Interviewer: The target is a BAG domain-containing protein from Mesangiospermae: MEKRKGKKKELSPQDAALLIQVTFRTYLIRRSQALRALRELAIAKAKLKELRALFNNFSYRRHLARDAEERQRFSEKMIVLLLTVDAIEGAELMVRNAKRSMVDELEAMLDVIDPQPAGRSLSMRRRTFDMPDGVIHKEIAERVAQVVQMLDNEENGTNTFEACL

The starting nanobody, numbered sequentially along its chain, is: EVQLVESGGGLVQPGGSLRLSCAASGSTKGVKYKAWYRQAPGKGRELVAGITKRRRAFYADSVKGRFTISRDNAKNTLYLQMNSLRPEDTAVYYCAFTRFRGARRLSDRYWGQGTLVTVSS

Folding the sequences together gives this model.
């Protein structure tokens, strides 16, 4: 018995309708996930701006050098944010790039505040010379700012379909 | 390559306690963070608690003082002790092990299947 094969030339009206419904529902699910991911990234961006401002404050940095408890609390806030950002679900390239940039910045700040013992810095063994972690805070900040601007644009505008081109 | 299995979820009254376990199998080499996340109906997955490679625990503000994370490296198991449970703690709880850039790849996360915790009277 030859059933409908669909891939040659013939589809029943019911099979064609089902295929359209499944395809459209899959698209809607992806779009909804992407919008949620971008919103969560925007919230995380606000928190990251607060942490970055403290990290770049001379008085606060000197305070952290003298107060191990405050240094630990600051590190914990950064780790919580880092893991929150990393867990944001999204297959879109913009989402993945934003996650990577924010995680990279948070890891770079953590390496400065709570460094590994000498000879154990993992950031120095990877593609470190081409990567922003552990060495170049300005480049990380610039990348995050670009991603944040792109995220702000995405929230104000609609997702453009073929824009993945 | 890392397989995670959560257990210990169930139904409990407000103010009650539960202990979640996450048994890991496979290689955990390069794992930097071991953490619990939860997902309530209609919400995204949120970090609850974690522990670093250096055994430093960290918690979301909503669970500080009520939840305690711990691990047993010999058994390759992560635990979450949940005390003073509230209805808003109702969620599916997920264990996750995470490698970051210090290992080999930007992010490599392994999830368990989840265990349901329901807090209701």
């Amino acid at each position: 018995m030859e059933k409908r094969k669909g891939k040659k030339k013939e589809l029943s009206p019911q099979d064609a309708a089902l295929l359209i419904q499944v395809t459209f529902r899959t698209y809607l699910i992806r779009r909804s996930q992407a919008l949620r991911a971008l919103r969560e990234l925007a919230i995380a961006k606000a928190k990251l701006k607060e942490l970055r401002a403290l990290f770049n404050n001379f008085s606060y940095r000197r305070h952290l050098a003298r107060d191990a408890e405050e240094r630990q609390r600051f590190s914990e806030k950064m780790i919580v944010l880092l893991l929150t950002v990393d867990a944001i679900e999204g297959a879109e390239l913009m989402v993945r790039n934003a996650k990577r940039s924010m995680v990279d910045e948070l890891e770079a700040m953590l390496d400065v505040i709570d460094p590994q013992p000498a000879g154990r810095s993992l950031s120095m063994r990877r593609r470190t010379f081409d990567m922003p972690d552990g060495v170049i805070h300005k480049e990380i900040a610039e990348r995050v700012a670009q991603v944040v601007q792109m995220l702000d644009n995405e929230e104000n505008g609609t997702n453009t379909f073929e824009a993945c081109l | 390559e890392v397989q995670l299995v959560e257990s210990g979820g169930g139904l409990v009254q407000p103010g009650g306690s539960l202990r979640l376990s996450c048994a890991a199998s496979g290689s955990t080499k390069g794992v930097k963070y071991k953490a619990w996340y939860r997902q309530a109906p209609g919400k995204g997955r949120e970090l609850v608690a974690g522990i670093t490679k250096r055994r430093r625990a960290f918690y979301a503000d909503s669970v500080k003082g009520r939840f305690t994370i711990s691990r047993d490296n010999a058994k390759n198991t992560l635990y979450l002790q949940m005390n003073s449970l509230r209805p808003e703690d109702t969620a599916v709880y997920y264990c996750a092990f995470t490698r970051f850039r210090g290992a080999r790849r930007l992010s490599d996360r392994y999830w368990g299947q989840g265990t349901l915790v329901t807090v209701s009277s």

Designer: Every structure here, and every gain, loss or tie in binding, is computed rather than measured.

Interviewer: Is predicted binding lower or higher after mutating the binder's Arg54 to Ile, Thr98 to Glu, Phe100 to Tyr and Gly102 to Ser?

Designer: Far lower, with no reliable pose, so the start remains the incumbent. Arg54 in CDR2 had a salt bridge to the target's Asp114, which isoleucine cannot make. In CDR3, Phe100 lay against target Val103, and Thr98 grazed target Asp86, which might repel a glutamate. No single mutation can be blamed.

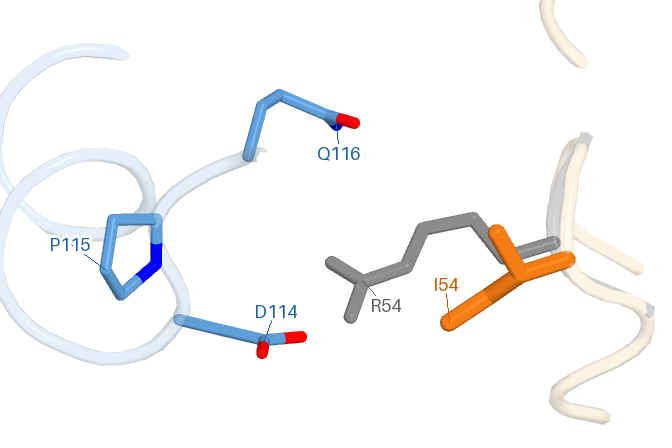
Arg54 to Ile near Asp114, Pro115 and Gln116, with the variant laid onto the earlier pose; old side chains are gray, new ones orange and target residues blue. Throughout, dashed lines are the polar contacts of just the one model drawn; the text follows the consensus of the predictions, so the two can differ.

Interviewer: Tell me if Tyr33 to Arg with Tyr59 to Lys compromises binding.

Designer: No, predicted binding is about the same, and the incumbent stays. In CDR1, Tyr33 rested on the target's Ile79, Leu82 and Leu83. Arginine keeps the leucines and bridges to target Asp86 and Glu107, while Lys59 loses a faint touch on target Val80. The binder shifts and its Lys32 loses a bridge to Glu107, so gains and losses may cancel.

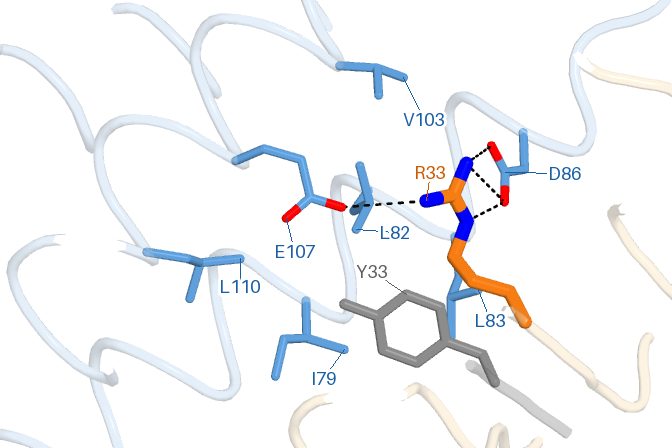
Tyr33 to Arg among target Ile79, Leu82, Leu83, Asp86 and Glu107.

Interviewer: Does Tyr33 to Asn favour or disfavour binding?

Designer: It strongly disfavours predicted binding, leaving no dependable pose, and is dropped. Asparagine is short and polar, and probably cannot cover the target's hydrophobic Ile79, Leu82 and Leu83 in this setting, whereas tyrosine's ring and arginine's long stem both reach the leucines.

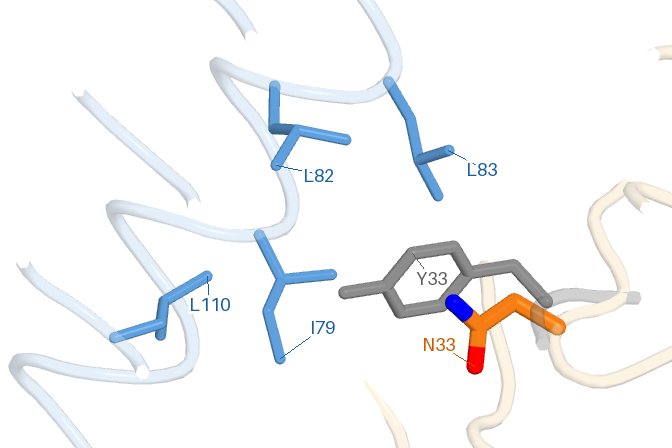
Tyr33 to Asn, laid onto the earlier pose, beside target Ile79, Leu82 and Leu83.

Interviewer: Do Leu106 to Asp and Arg109 to Lys strengthen the binder's hold?

Designer: Yes, the predicted hold is stronger, and this becomes the incumbent. Both are in CDR3. Leu106 only brushed target Arg100, and aspartate makes no lasting contact. Lys109 keeps arginine's salt bridge to target Asp86 and its packing against Asp86 and Ala87, but loses a hydrogen bond to the Asp86 backbone. The framework's Trp111 now meets Ala87, which may help, though neither mutation can be credited separately.

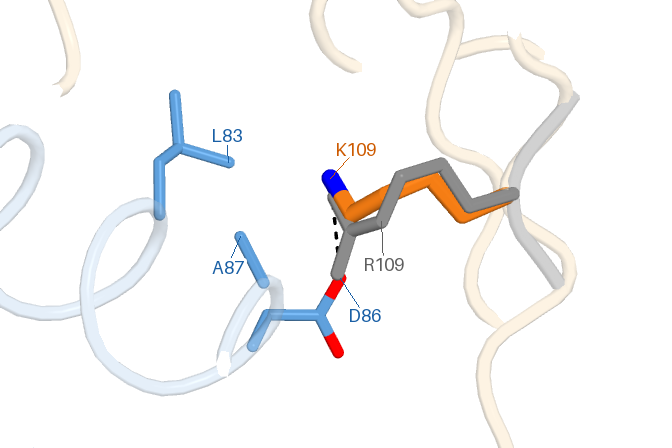
Arg109 to Lys beside target Leu83, Asp86 and Ala87.

Interviewer: Is binding lower or higher after Lys32 to Asp, Arg55 to Ser, Tyr59 to Asn and Thr98 to Ser?

Designer: Lower in the prediction, so the incumbent stands. Lys32 paired with target Glu107, and aspartate replaces that attraction with a like charge. Arg55 had no stable contact, Tyr59 and Thr98 had only faint ones, and none of the replacements engages the target. The binder also moves, separating its Ser107 from target Asp86 and its Trp111 from target Ala87. Any of these losses could contribute.

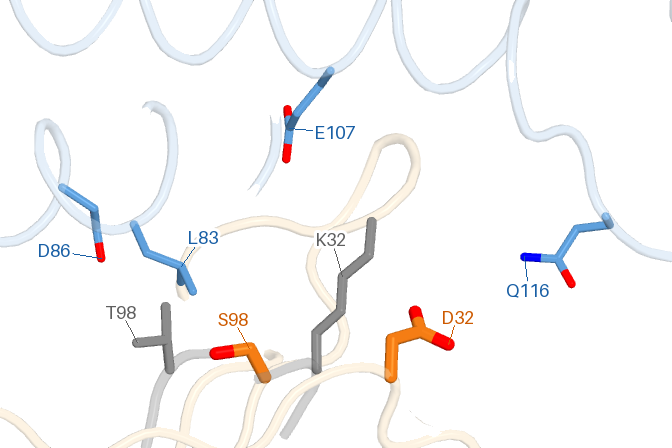
Thr98 to Ser and Lys32 to Asp, with target Leu83, Asp86 and Glu107.

Interviewer: Tell me if Thr52 to Val compromises binding.

Designer: It doesn't; predicted binding strengthens, and Val52 is carried forward. This CDR2 threonine only skimmed target Ile79. Valine, similar in size but with a methyl for the hydroxyl, settles against target Leu83, plausibly a better match for that greasy surface. The pose adjusts too: the binder's Tyr33 leaves Ile79 and gains target Asp86, Val103 and Glu107, while Lys32 gives up its salt bridge.

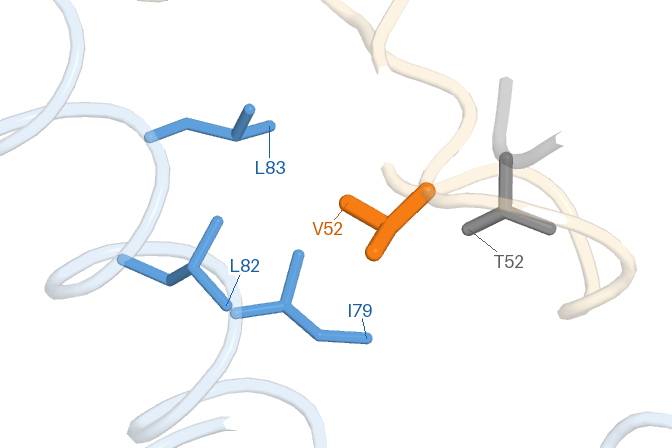
Thr52 to Val near target Ile79, Leu82 and Leu83, with the old binder laid onto the new pose.

Interviewer: On this incumbent, does Tyr33 to Asn favour or disfavour binding?

Designer: It disfavours predicted binding and is not kept. Tyrosine spanned the target's Leu82, Leu83, Asp86, Val103 and Glu107, hydrogen bonding to the last. Asparagine just grazes Leu82 and Asp86, and the binder's Lys109 slips off target Ala87. A new backbone hydrogen bond from binder Arg105 to target Arg100 apparently cannot make up for that.

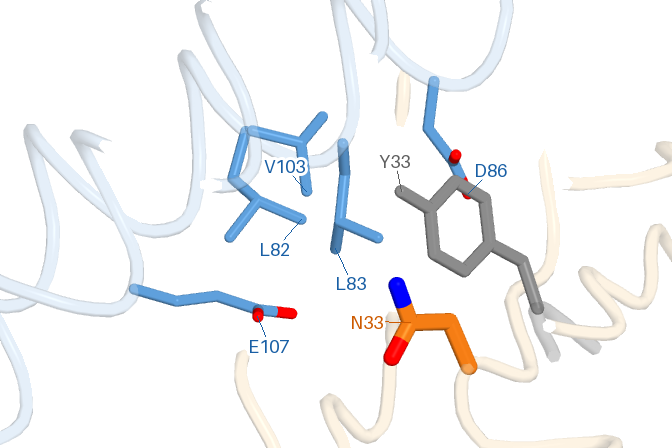
Tyr33 to Asn among target Leu82, Leu83, Asp86, Val103 and Glu107.

Interviewer: Does combining Tyr33 to Asn, Lys53 to Ile, Arg54 to Gly and Phe58 to Ala strengthen the hold?

Designer: Yes, the modelled hold strengthens, and all four enter the incumbent. Asn33 now touches target Leu83 and hydrogen bonds to Asp86. In CDR2, Ile53 gives up lysine's bridge to target Glu107, Gly54 replaces a barely engaged arginine, and Ala58 keeps only Ile79 of phenylalanine's target partners Glu76, Ile79 and Val80. As the binder resettles, its Tyr37, Leu47 and Arg55 gain Leu83, Val80 and Ile79 respectively. Smaller side chains may permit a different seating that suits asparagine, but the gain belongs to the combination.

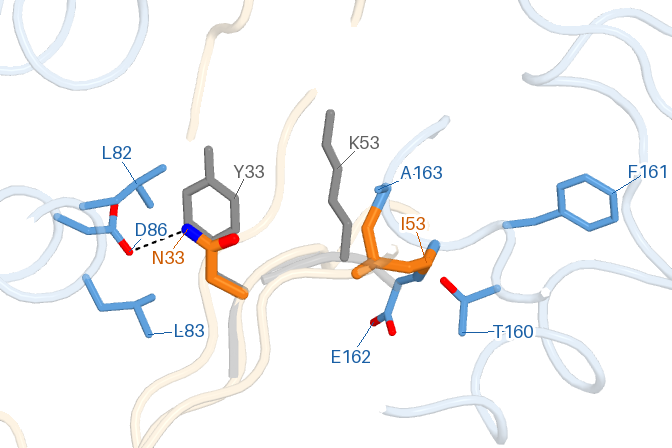
Tyr33 to Asn and Lys53 to Ile, with the old binder laid onto the new pose and target residues including Leu82, Leu83, Asp86 and Phe161.

Interviewer: Is binding lower or higher after Thr28 to Asp and Arg104 to Gln?

Designer: Neither; it is predicted to be essentially the same, and the incumbent stays. Position 28 in CDR1 makes no lasting contact either way. Arg104 in CDR3 had a backbone hydrogen bond to target Arg100, which disappears as the pose moves, suggesting that bond is dispensable.

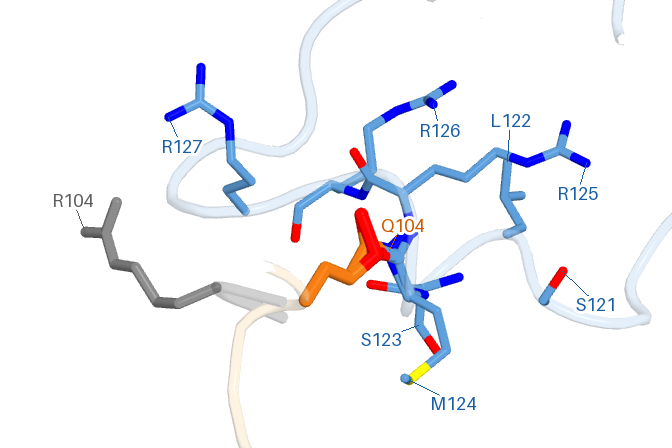
Arg104 to Gln near target Ser121 through Arg127, with the old binder laid onto the new pose.

Interviewer: Tell me if Arg104 to Tyr compromises binding.

Designer: No, computed binding is intact, though without a gain to keep. Tyrosine only brushes target Arg100 in place of the backbone bond. Neither that bond nor the positive charge at this binder position seems to matter much.

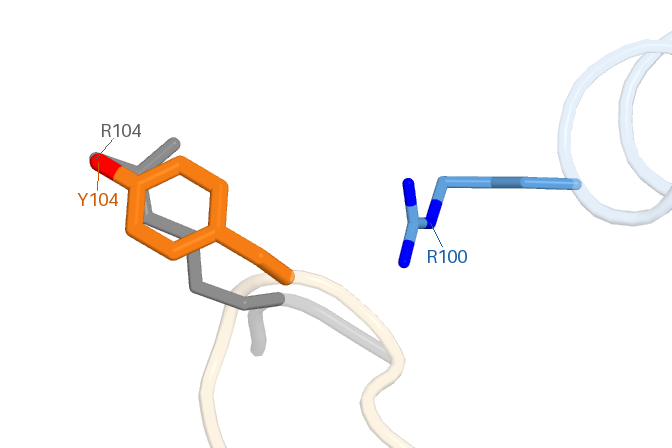
Arg104 to Tyr beside target Arg100.

Interviewer: Do Val52 to His, Arg55 to Thr, Tyr59 to Glu and Arg104 to Asn favour or disfavour binding?

Designer: Neither, by prediction, so the incumbent holds. His52 trades target Leu83 for Leu82 and Glu107. Arg55 lay along target Ile79, Leu110 and Gln116, bridged to Asp111 and bonded to the Asp114 backbone; threonine offers just a hydrogen bond to Gln116. Glu59 and Asn104 lose backbone bonds to target Glu76 and Arg100. The binder's Arg56 moves onto Ile79 and Leu110, however, perhaps standing in for Arg55.

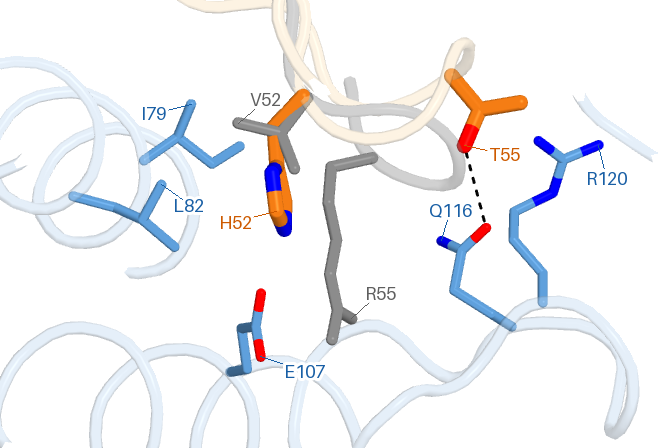
Arg55 to Thr and Val52 to His near target Ile79, Leu82, Glu107 and Gln116, with the old binder laid onto the new pose.

Interviewer: Do Gly50 to Gln and Arg104 to Gln strengthen the hold?

Designer: No, predicted binding gets much weaker, with no trustworthy pose, and both are discarded. Gln104 was tolerated earlier, so suspicion falls on position 50 in CDR2. Glycine there sits just within reach of target Leu83, and a long polar side chain may crowd that closely covered spot.

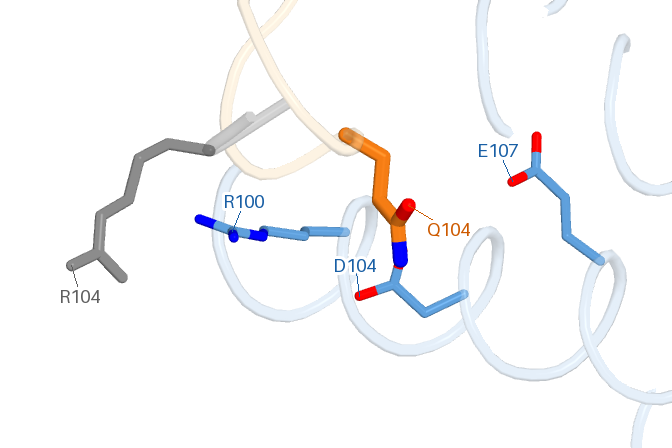
Arg104 to Gln, laid onto the earlier pose, near target Arg100, Asp104 and Glu107.

Interviewer: Is binding lower or higher after Gly30 to Asp?

Designer: Essentially unchanged in the model, so glycine stays. The pose moves, but neither residue at this CDR1 position holds onto the target, and the added charge seems to have nothing to act on.

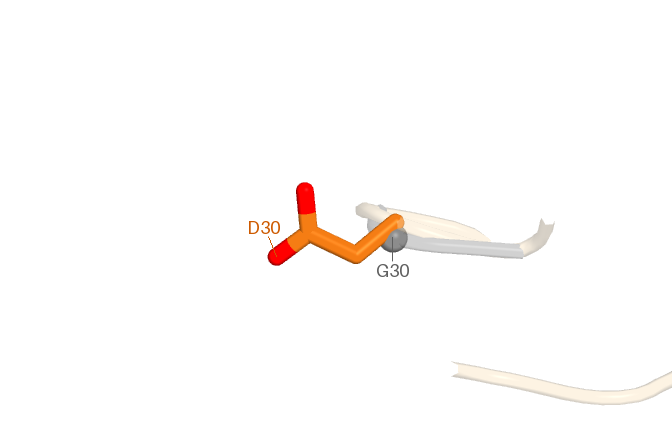
Gly30 to Asp, with the old binder laid onto the new pose and no target residue close enough to draw.

Interviewer: Tell me if Arg56 to Pro compromises binding.

Designer: No, predicted binding holds level, and the incumbent remains. Arginine lightly touched the target's Gln72 and Ile79; proline lightly touches Ile79 and Asp114. With so little engaged, this CDR2 position apparently tolerates both losing a charge and stiffening the backbone.

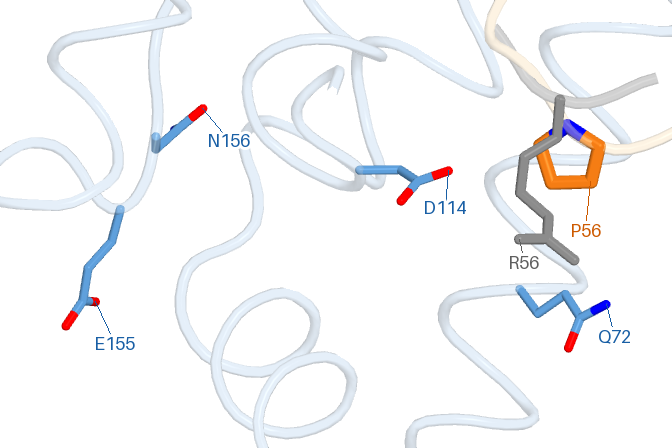
Arg56 to Pro near target Gln72, Asp114, Glu155 and Asn156.

Interviewer: Do Val31 to Ile and Asp108 to Glu favour or disfavour binding?

Designer: They are predicted to do neither and are not kept. Each adds a carbon while preserving the chemistry, in CDR1 and CDR3 respectively, and neither position has a stable target contact before or after.

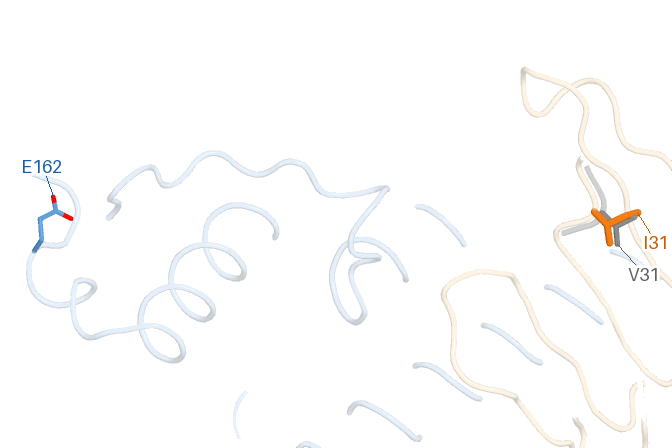
Val31 to Ile near target Glu162.

Interviewer: Do Gly54 to Phe, Arg55 to Tyr, Arg56 to Asn and Phe100 to Leu strengthen the hold?

Designer: No, predicted binding stays roughly where it was, and the incumbent is unchanged. Where glycine only grazed target Gln116, Phe54 spreads over Gln116, Arg120, Leu122, Met150 and Glu154. Tyr55 still covers target Ile79 and Leu110 but loses the Asp111 bridge. Asn56 remains marginal, and Leu100 picks up target Val147. The broader contact brings no advantage, and the contacts don't show why.

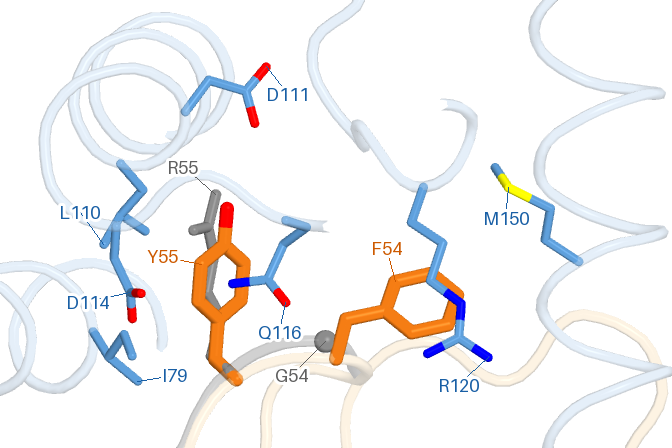
Arg55 to Tyr and Gly54 to Phe near target Ile79, Leu110, Asp111, Gln116 and Met150, with the old binder laid onto the new pose.

Interviewer: Is binding lower or higher after Ile53 to Phe?

Designer: Neither; the prediction is about the same, so isoleucine stays. Both side chains merely skim target Gln116, and the larger ring seems to find no surface to bury.

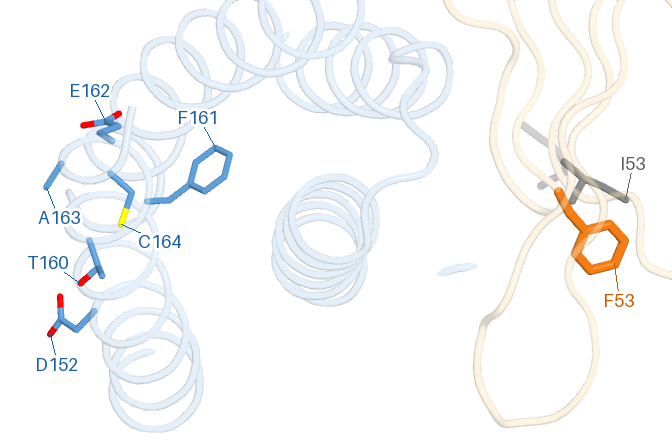
Ile53 to Phe near target Asp152 and Thr160 through Cys164.

Interviewer: Which design is best overall?

Designer: The incumbent, carrying Tyr33 to Asn, Thr52 to Val, Lys53 to Ile, Arg54 to Gly, Phe58 to Ala, Leu106 to Asp and Arg109 to Lys. It is predicted to bind far better than the start, with a confidently modelled interface: EVQLVESGGGLVQPGGSLRLSCAASGSTKGVKNKAWYRQAPGKGRELVAGIVIGRRAAYADSVKGRFTISRDNAKNTLYLQMNSLRPEDTAVYYCAFTRFRGARRDSDKYWGQGTLVTVSS

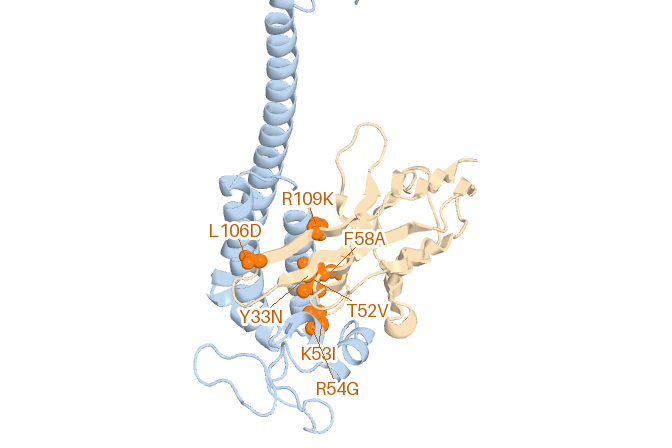
The whole final complex, with the target pale blue, the binder pale orange and side chains that differ from the start as orange spheres.

Interviewer: What does this target want from a binder?

Designer: The predictions favour nonpolar cover for the helical patch formed by its Ile79, Val80, Leu83 and Ala87. The binder supplies this through Val52, Ala58 and the framework's Tyr37, Leu47 and Trp111, with valine preferred over threonine at 52.

They also favour hydrogen bond donors and positive charges facing the surrounding acids. Target Asp86 takes the binder's Asn33, Thr98 and Lys109, while the binder's Arg45, Lys64 and Arg105 pair with target Glu89, Glu76 and Asp104 plus Glu107, respectively. Binder Arg55 reaches target Asp111, though it is replaceable alongside other changes.

The predictions argue against shrinking Tyr33 to asparagine without the accompanying CDR2 changes and, less certainly, against bulk at binder position 50 or acids at 32 and 98. They offer little reward for the changes tried at loosely engaged binder positions such as 28, 30, 31, 104 and 108, or for simply spreading contact beyond the main patch.